Client: How does a nanobody grip a surface where exposed aromatic rings, which suit greasy partners, lie among charged side chains that prefer water? That is the problem at this site on 7,8-dihydroneopterin aldolase from Gammaproteobacteria.

The target sequence is: MEQADIDVVSIEGLTVETIIGVYDWEKEKKQQLVLDIQMSWDNQRAAVTDNIDDALDYALVSERVSAWVAEKPRQLIETVAEGVASLILNEFGVQNVEVRVAKPGAVPNAKTVAVSVRRSVFDSPFG

The starting nanobody is: DVQLQASGGGSVQAGGSLRLSCVASQNITIFNSMGWYRQVPGSQRERVALIAGWQPMYAGSVEGRFTISRDNAKNSIYLQMNNLKPEDSAVYYCRAVSGDEYWGQGTQVTVSS

Co-folded model of the target and the binder:
């Protein structure tokens, strides 16, 4: 399979407060998740035209992701990572996405614990 | 609010070509993504081709044979389908997304051996 040579748009350190975790005490207060997102997008057209309509709207991506993560409780950061990847692929039509979801403070003596997923739009289920 | 009208389906022999059209009731620059999907009875709807901004993307089974394009002046996207195969037979739907998703009605494509 020939790999497309395409640029990346990155959102780094997107911070969202949400109910996350399996334990009863976690269901009583919001915890902070930190997301890093990389999206395949050909940036050359926007760079040539200097026209916002040709660019990936990373502000809207950030807004939609933040809202989705905060909308309801979830137990696993794996579920959050998968759901965010699916949202981006289905709503923005990027070809490939990598989503890293970090839960700082989840393990004493660790700076953070994180799950990363890599997904492609045509290899993912359409719902 | 937003309406999508798909057309251009029909019957062709294997190796033939068809061009699907999807016309939106509003300016298509408001959509994050538009695309074509297809469904055979008893199966889930599958992605065929997407266009996000001006970046076309294709399912592996159609790459090199199908071309998606957009025409902002006509509020339309198109799917040029060349070298059609019997397995391309399906109902084809257009989809547009701008937060909410919108679907056109299906147009039947039938490819005979």
């Amino acid at each position: 399979m020939e790999q497309a040579d395409i640029d990346v748009v990155s959102i780094e350190g997107l911070t969202v407060e949400t109910i996350i975790g399996v334990y009863d005490w976690e269901k009583e207060k919001k915890q902070q998740l930190v997301l890093d997102i990389q999206m395949s997008w050909d940036n050359q057209r926007a760079a040539v035209t200097d026209n916002i309509d040709d660019a990936l709207d990373y502000a809207l991506v950030s807004e939609r992701v933040s809202a989705w993560v905060a909308e309801k409780p979830r137990q696993l950061i794996e579920t959050v990572a998968e759901g965010v990847a699916s949202l981006i692929l289905n709503e923005f039509g990027v070809q490939n996405v990598e989503v890293r979801v970090a839960k700082p403070g989840a393990v004493p003596n660790a700076k953070t614990v994180a799950v990363s997923v890599r997904r492609s739009v045509f290899d993912s289920p359409f719902g | 609010d937003v309406q999508l009208q798909a057309s251009g389906g029909g019957s062709v022999q294997a190796g033939g070509s068809l061009r699907l059209s999807c016309v939106a009731s509003q300016n298509i620059t408001i959509f994050n993504s538009m695309g074509w999907y297809r469904q055979v009875p008893g199966s889930q709807r599958e992605r065929v081709a997407l266009i996000a901004g001006w970046q076309p993307m294709y399912a592996g089974s159609v790459e090199g044979r199908f071309t998606i394009s957009r025409d902002n002046a006509k509020n339309s996207i198109y799917l040029q389908m060349n070298n059609l195969k019997p397995e391309d037979s399906a109902v084809y739907y257009c989809r547009a997304v701008s937060g909410d998703e919108y679907w056109g009605q299906g147009t039947q494509v039938t490819v005979s051996s």

Consultant: Every structure and every effect on binding here comes from computation, not measurement. Numbering runs sequentially along each chain, without an antibody scheme. At the start, the binder's framework gathers around target Phe126, its CDR2 loop region meets target Trp41 and Phe122, and CDR1 and CDR3 reach target Asn90 through Phe92. Each variant is made from, and compared with, the best design so far, called the template.

Client: What comes of swapping serine 33 to aspartate and tyrosine 58 to histidine?

Consultant: The pair is predicted to weaken binding greatly. Binder Ser33 grazes target Glu91, Phe92 and Gly93, while binder Tyr58 grazes target Phe122. The variant cannot be placed reliably. An acid beside target Glu91 might be repelled, but the two swaps are not separated.

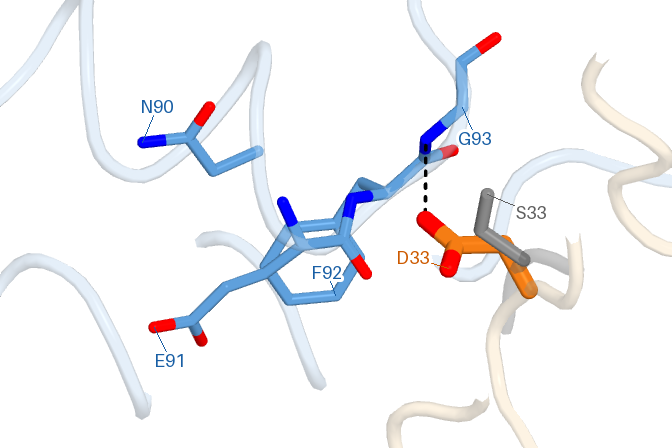
Serine 33 to aspartate, with the old side chain gray, the new one orange and target Asn90 through Gly93 blue. These views use one predicted model apiece and draw its polar contacts as dashes; a bond that most other predictions lack is treated as absent in the text.

Client: And glutamine 55 to tyrosine with tyrosine 58 to methionine?

Consultant: That variant is far less likely to bind, by the model. Binder Gln55 only brushes target Ile6 and Asp42, and binder Tyr58 is similarly marginal. Such faint contacts do not explain why no dependable complex emerges.

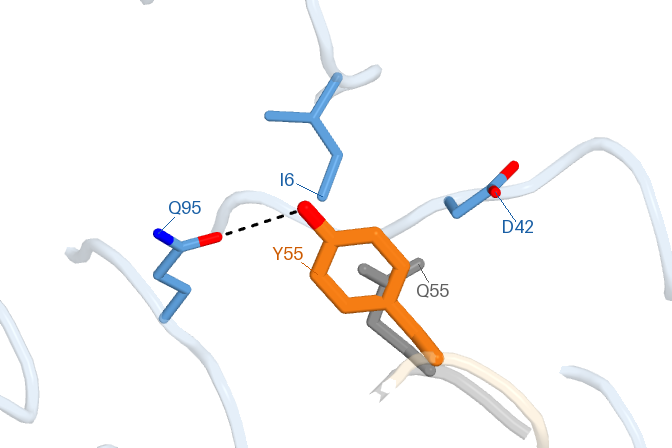
Glutamine 55 to tyrosine, near target Ile6, Asp42 and Gln95.

Client: What about leucine 50 to phenylalanine alone?

Consultant: It is strongly disfavored by the calculation. Binder Leu50, in CDR2, rests against target Val121 and Phe122, and with the ring there the docking becomes uncertain. Both side chains are hydrophobic, so shape is the likely difficulty.

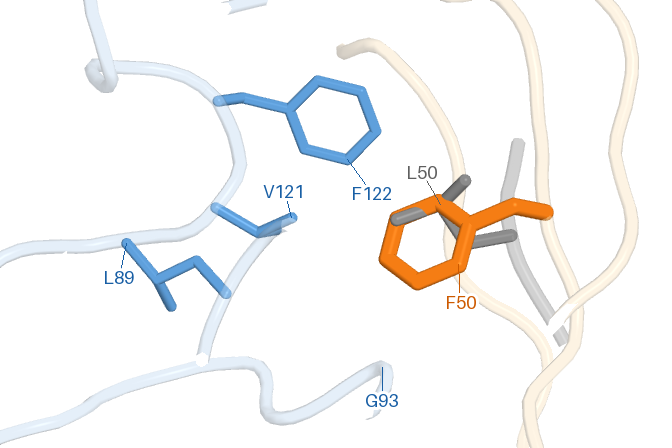
Leucine 50 to phenylalanine, beside target Val121 and Phe122.

Client: How does serine 33 to glycine fare?

Consultant: It is predicted to weaken binding sharply, leaving no trustworthy placement. The serine's light touch on target Glu91 through Gly93 hardly accounts for that. Glycine may loosen the binder's CDR1 backbone.

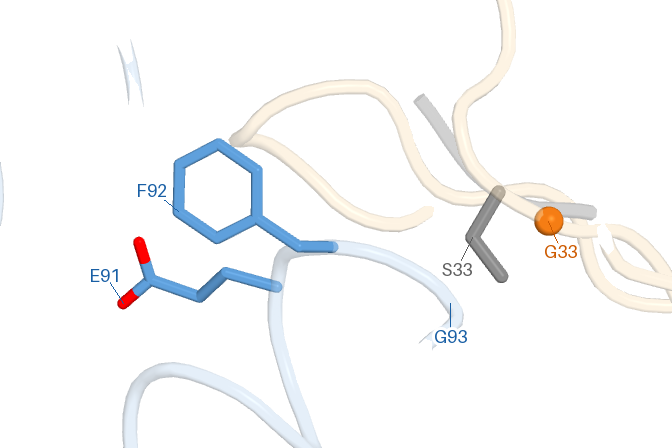
Serine 33 to glycine, facing target Glu91, Phe92 and Gly93.

Client: Suppose the swaps are asparagine 32 to histidine and tyrosine 58 to proline.

Consultant: The calculation heavily disfavors them. Binder Asn32 lies against target Phe92, but the variant has no clear position on the target. Histidine could crowd that contact, or proline could distort the binder's backbone.

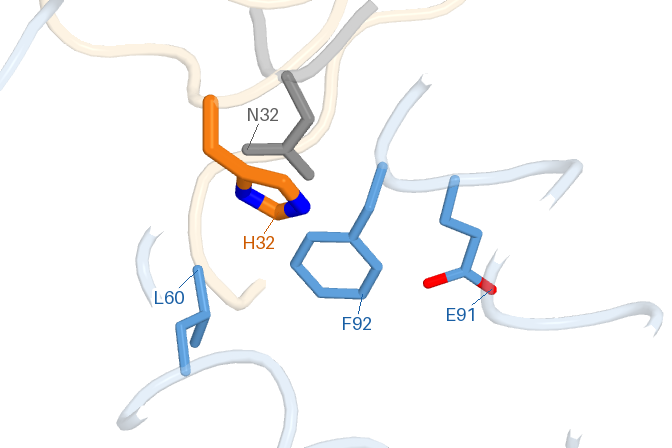
Asparagine 32 to histidine, with target Leu60, Glu91 and Phe92.

Client: What of leucine 50 to tyrosine plus tryptophan 54 to aspartate?

Consultant: By the model, this variant is much less likely to bind, and its arrangement is unresolved. It replaces the leucine beside target Val121 and Phe122, along with binder Trp54, which leans on target Arg45 and hydrogen-bonds to target Asp54. Aspartate would put a negative charge where that acid had a donor, though either swap could be responsible.

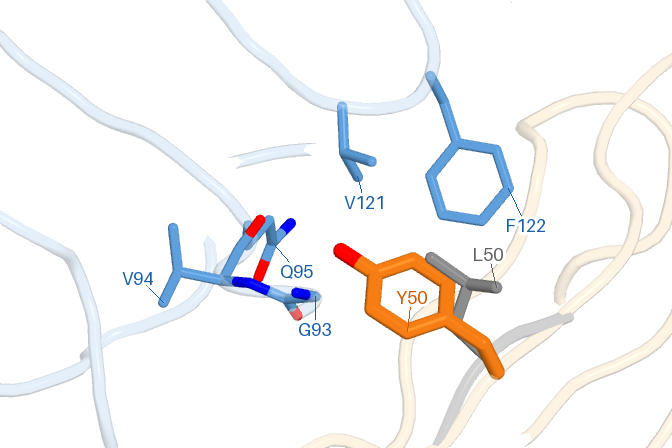
Leucine 50 to tyrosine, laid onto the earlier design's pose near target Val121 and Phe122.

Client: And leucine 50 to isoleucine, tyrosine 58 to lysine and arginine 95 to tyrosine?

Consultant: Together they are predicted to weaken binding severely. Binder Arg95, in CDR3, hydrogen-bonds to the backbone of target Asn90 and lies against target Phe126. Tyrosine may not manage both jobs, but with three swaps and no credible complex, the cause stays open.

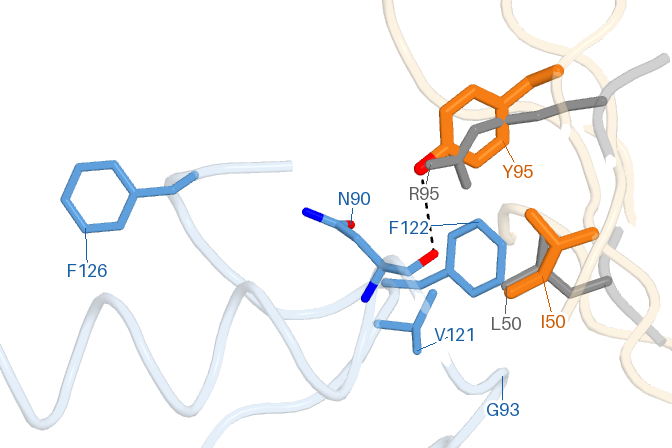
Arginine 95 to tyrosine and leucine 50 to isoleucine, with target Asn90, Val121, Phe122 and Phe126.

Client: What happens with serine 33 to glycine and glycine 99 to threonine?

Consultant: The combination is strongly disfavored by the calculation and finds no convincing fit. Binder Gly99 only skims target Glu91. Glycine at binder position 33 already does comparable harm alone, so this says little about threonine.

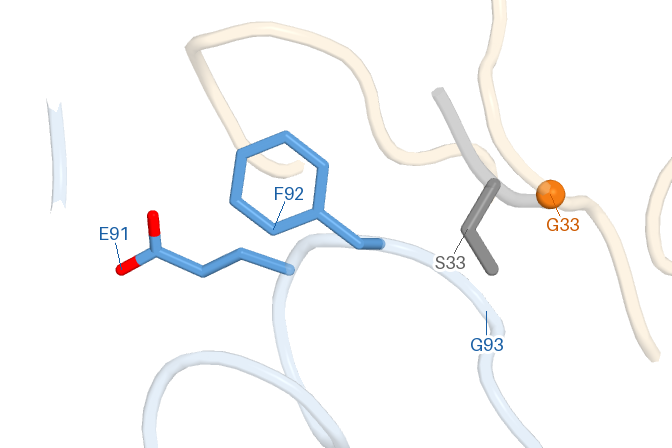
Serine 33 to glycine, alongside target Glu91 through Gly93.

Client: How about leucine 50 to alanine?

Consultant: Binding becomes far less likely, by the model, with no assured placement. A methyl group probably cannot fill the space that leucine occupies against target Val121 and Phe122. The starting design is still the template.

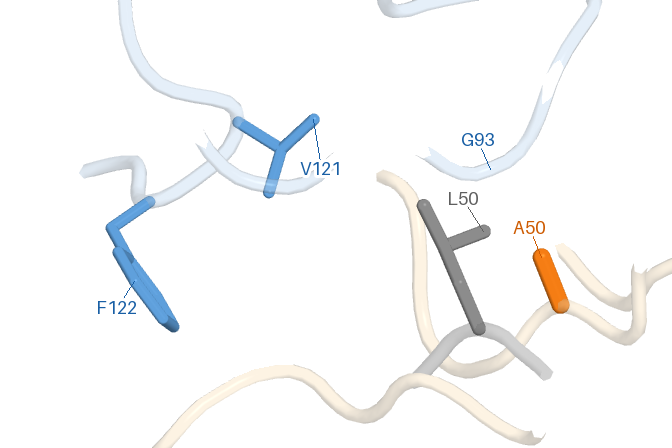
Leucine 50 to alanine, opposite target Gly93, Val121 and Phe122.

Client: What does glycine 53 to lysine do?

Consultant: It is predicted to strengthen binding. Binder Gly53, in CDR2, scarcely reaches target Trp41, whereas lysine settles against it. Lysine's long hydrocarbon stem can cover an aromatic face while its charged tip stays in water, which plausibly explains the gain. Lys53 joins the template.

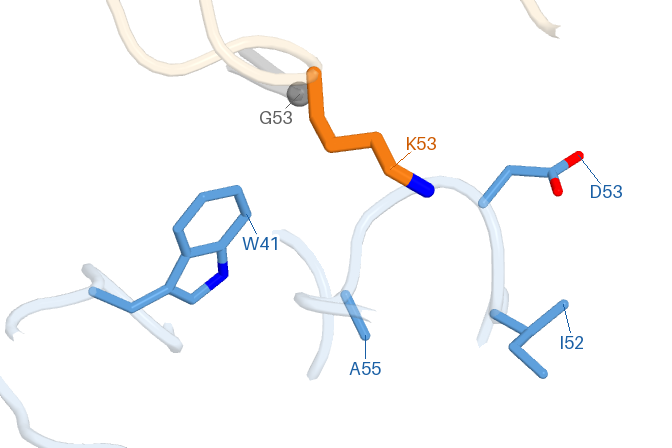
Glycine 53 to lysine, with target Trp41, Ile52, Asp53 and Ala55.

Client: And glutamine 55 to glycine with tyrosine 58 to arginine?

Consultant: The calculation disfavors that pair by a wide margin. In this template, binder Gln55 lies against target Trp41 and Asp42 and hydrogen-bonds to the latter's backbone. Glycine has no side chain to offer, which may be why the docking is uncertain, although the arginine could contribute.

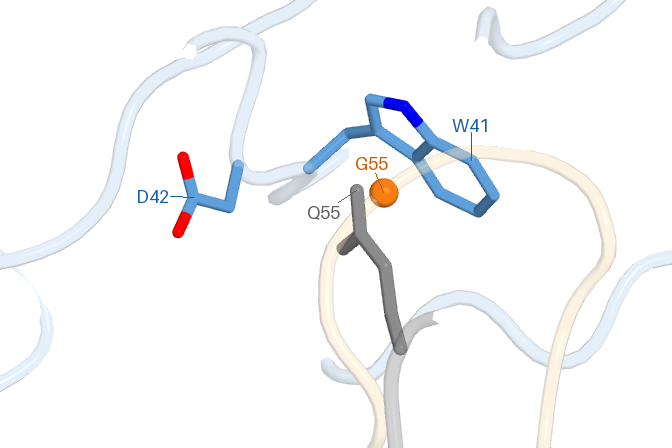
Glutamine 55 to glycine, superimposed on the earlier design's pose by target Trp41 and Asp42.

Client: What about methionine 57 to phenylalanine?

Consultant: This swap is predicted to weaken binding. Binder Met57, in CDR2, contacts target Gly93, Gln95 and Phe122, and phenylalanine keeps only the latter two. A flexible chain may follow this surface better than a rigid ring.

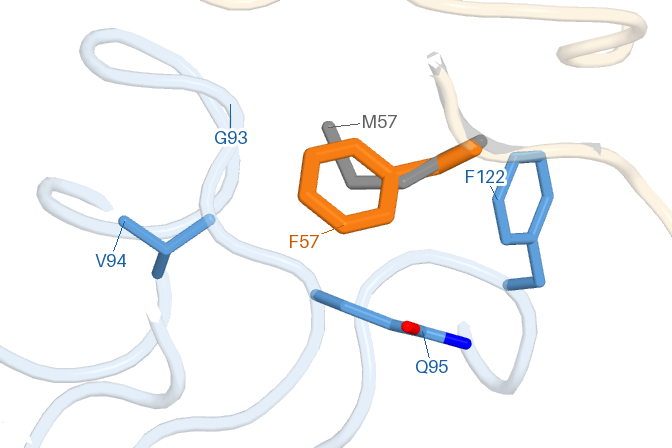
Methionine 57 to phenylalanine, near target Gly93, Gln95 and Phe122.

Client: Take alanine 52 to isoleucine, glutamine 55 to phenylalanine and valine 97 to histidine.

Consultant: That variant is much less likely to bind, by the model, and has no reliable orientation. Binder Ala52 tucks against target Trp41 and Gly93, and binder Val97 against target Glu91. Larger residues may crowd these spots, and a phenylalanine side chain cannot hydrogen-bond to target Asp42. No single swap can be blamed.

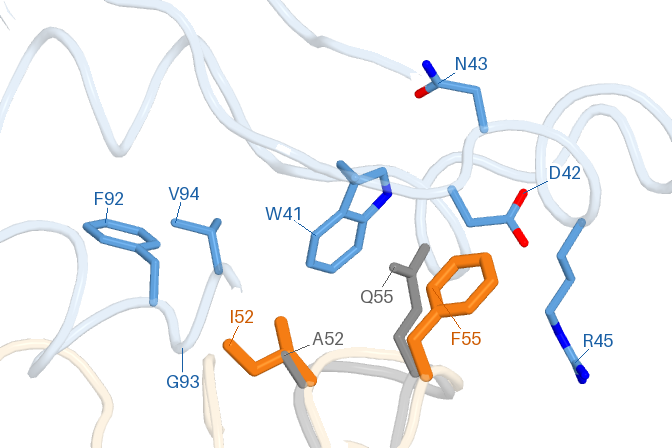
Alanine 52 to isoleucine and glutamine 55 to phenylalanine, laid onto the earlier design's pose with target Trp41, Asp42 and Gly93.

Client: How does tryptophan 54 to histidine compare?

Consultant: It is predicted to leave binding about unchanged. The binder's histidine still leans on target Arg45 but lacks the hydrogen bond to target Asp54. A smaller ring apparently suffices. The template keeps its tryptophan.

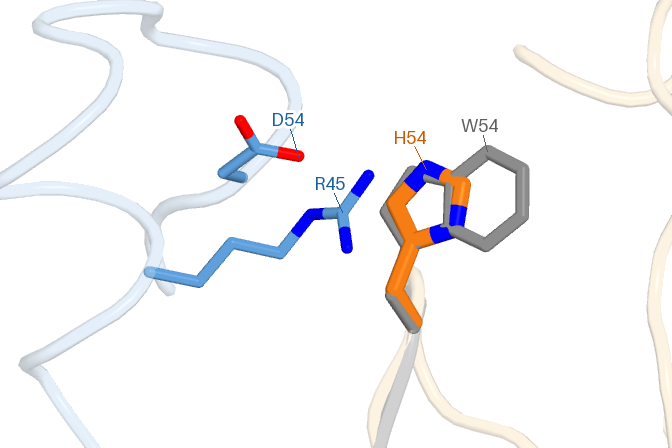
Tryptophan 54 to histidine, beside target Arg45 and Asp54.

Client: And leucine 50 to glycine?

Consultant: It is heavily disfavored by the calculation. Where leucine meets target Val121 and Phe122, glycine holds no lasting contact. Binder Arg47 also loses its hydrogen bond to the backbone of target Ser124 and its contact with target Phe126, suggesting that the leucine steadies the neighboring interface too.

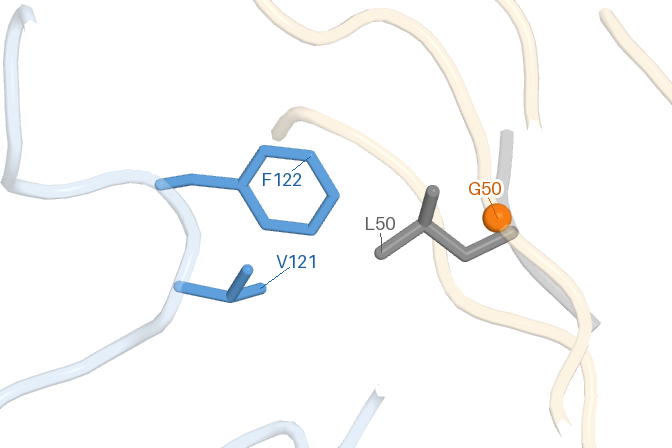
Leucine 50 to glycine, facing target Val121 and Phe122.

Client: What about serine 33 to leucine together with tryptophan 54 to histidine?

Consultant: This variant is more likely to bind, by the model. Binder Leu33 presses against target Glu91, Phe92 and Gly93, which serine only grazes. Binder His54 keeps the contact with target Arg45 and here also hydrogen-bonds to target Asp54. Elsewhere, binder Lys53 gains a hydrogen bond to the backbone of target Ala55, while binder Leu50 loses its contact with target Val121. Since histidine alone is about neutral, the leucine probably supplies the gain by covering more surface. Both swaps enter the template.

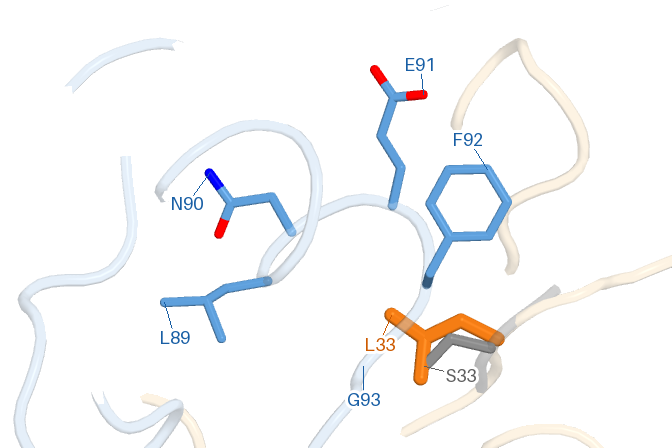
Serine 33 to leucine, with target Leu89 through Gly93.

Client: And asparagine 32 to aspartate, tyrosine 58 to valine and glycine 99 to valine?

Consultant: The trio is favored by the calculation and is carried forward. Binder Val99 reaches target Leu60 and Arg64, whereas glycine merely skims target Glu91. Binder Asp32 stays against target Phe92 but sits near the like charge of target Asp57, and binder Val58 remains marginal at target Phe122. Binder Leu50 regains target Val121, while binder Met57 loses target Gly93. The new CDR3 packing is a plausible source of the gain, but no variant isolates it.

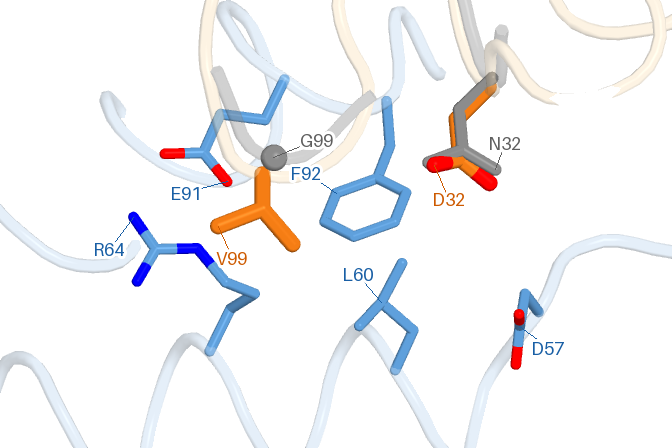
Asparagine 32 to aspartate and glycine 99 to valine, with target Asp57, Leu60, Arg64 and Phe92.

Client: What follows from histidine 54 to aspartate and arginine 95 to threonine?

Consultant: They are predicted to weaken binding greatly, and no dependable complex results. Aspartate removes the ring beside target Arg45 and may repel target Asp54. Threonine is probably too short to bridge target Asn90 and Phe126 as arginine does. Either could account for the loss.

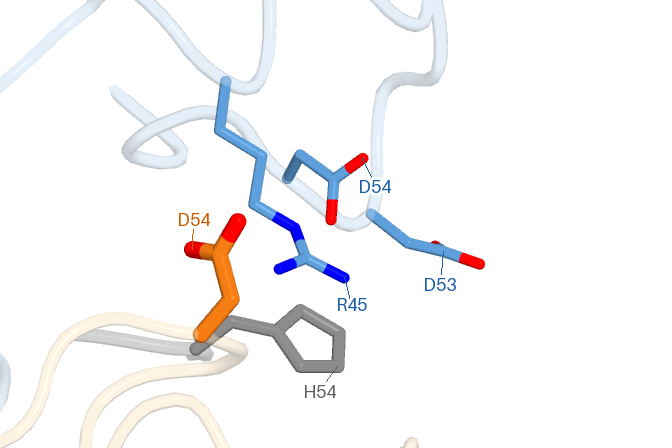
Histidine 54 to aspartate, overlaid on the earlier design's pose near target Arg45, Asp53 and Asp54.

Client: How about alanine 52 to glycine, arginine 95 to alanine and valine 99 to threonine?

Consultant: By the model, that variant is far less likely to bind, and its placement is doubtful. It removes the methyl against target Trp41 and Gly93, cuts back the arginine that reaches target Asn90 and Phe126, and puts a hydroxyl where valine meets target Leu60 and Arg64. Their separate costs are unknown, and the template stands.

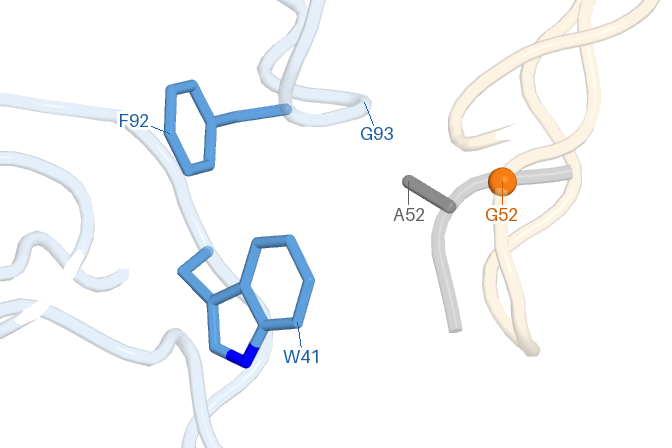
Alanine 52 to glycine, near target Trp41, Phe92 and Gly93.

Client: Which design comes out best overall?

Consultant: The template carrying Asp32, Leu33, Lys53, His54, Val58 and Val99. The calculation favors it greatly over the start, and its predicted interface is confident.

Its sequence is: DVQLQASGGGSVQAGGSLRLSCVASQNITIFDLMGWYRQVPGSQRERVALIAKHQPMVAGSVEGRFTISRDNAKNSIYLQMNNLKPEDSAVYYCRAVSVDEYWGQGTQVTVSS

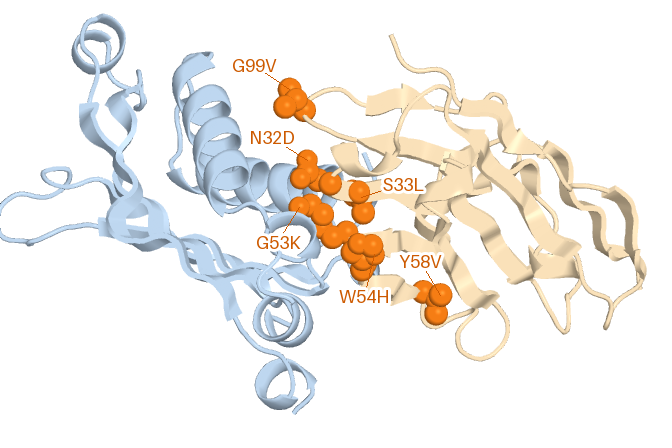
The whole final complex, with the target pale blue, the binder pale orange and the side chains that differ from the start as orange spheres.

Client: So what does this target want from a binder?

Consultant: The predictions favor snug packing around its aromatic residues, supported by hydrogen bonds to its backbone. Binder Tyr37, Arg47, Arg95 and Trp103 surround target Phe126, with both arginines also donating hydrogen bonds. Of these, only Arg95 is varied, always unfavorably and always alongside other swaps. Against target Phe122, the preferred binder residues are leucine at 50, where both phenylalanine and small side chains fare badly, and flexible methionine at 57.

Around target Trp41, the favored binder has small Ala52, long Lys53 and hydrogen-bonding Gln55. Its position 54 accepts either tryptophan or histidine against target Arg45. Aliphatic bulk is favored at binder position 33 and, less certainly, at 99, while binder Asp32 and Val58 may simply be passengers.

The predictions argue against glycine at binder positions 33 and 50 and, on the weaker evidence of combined swaps, against acids at 33 and 54, where they would face the target's own carboxylates.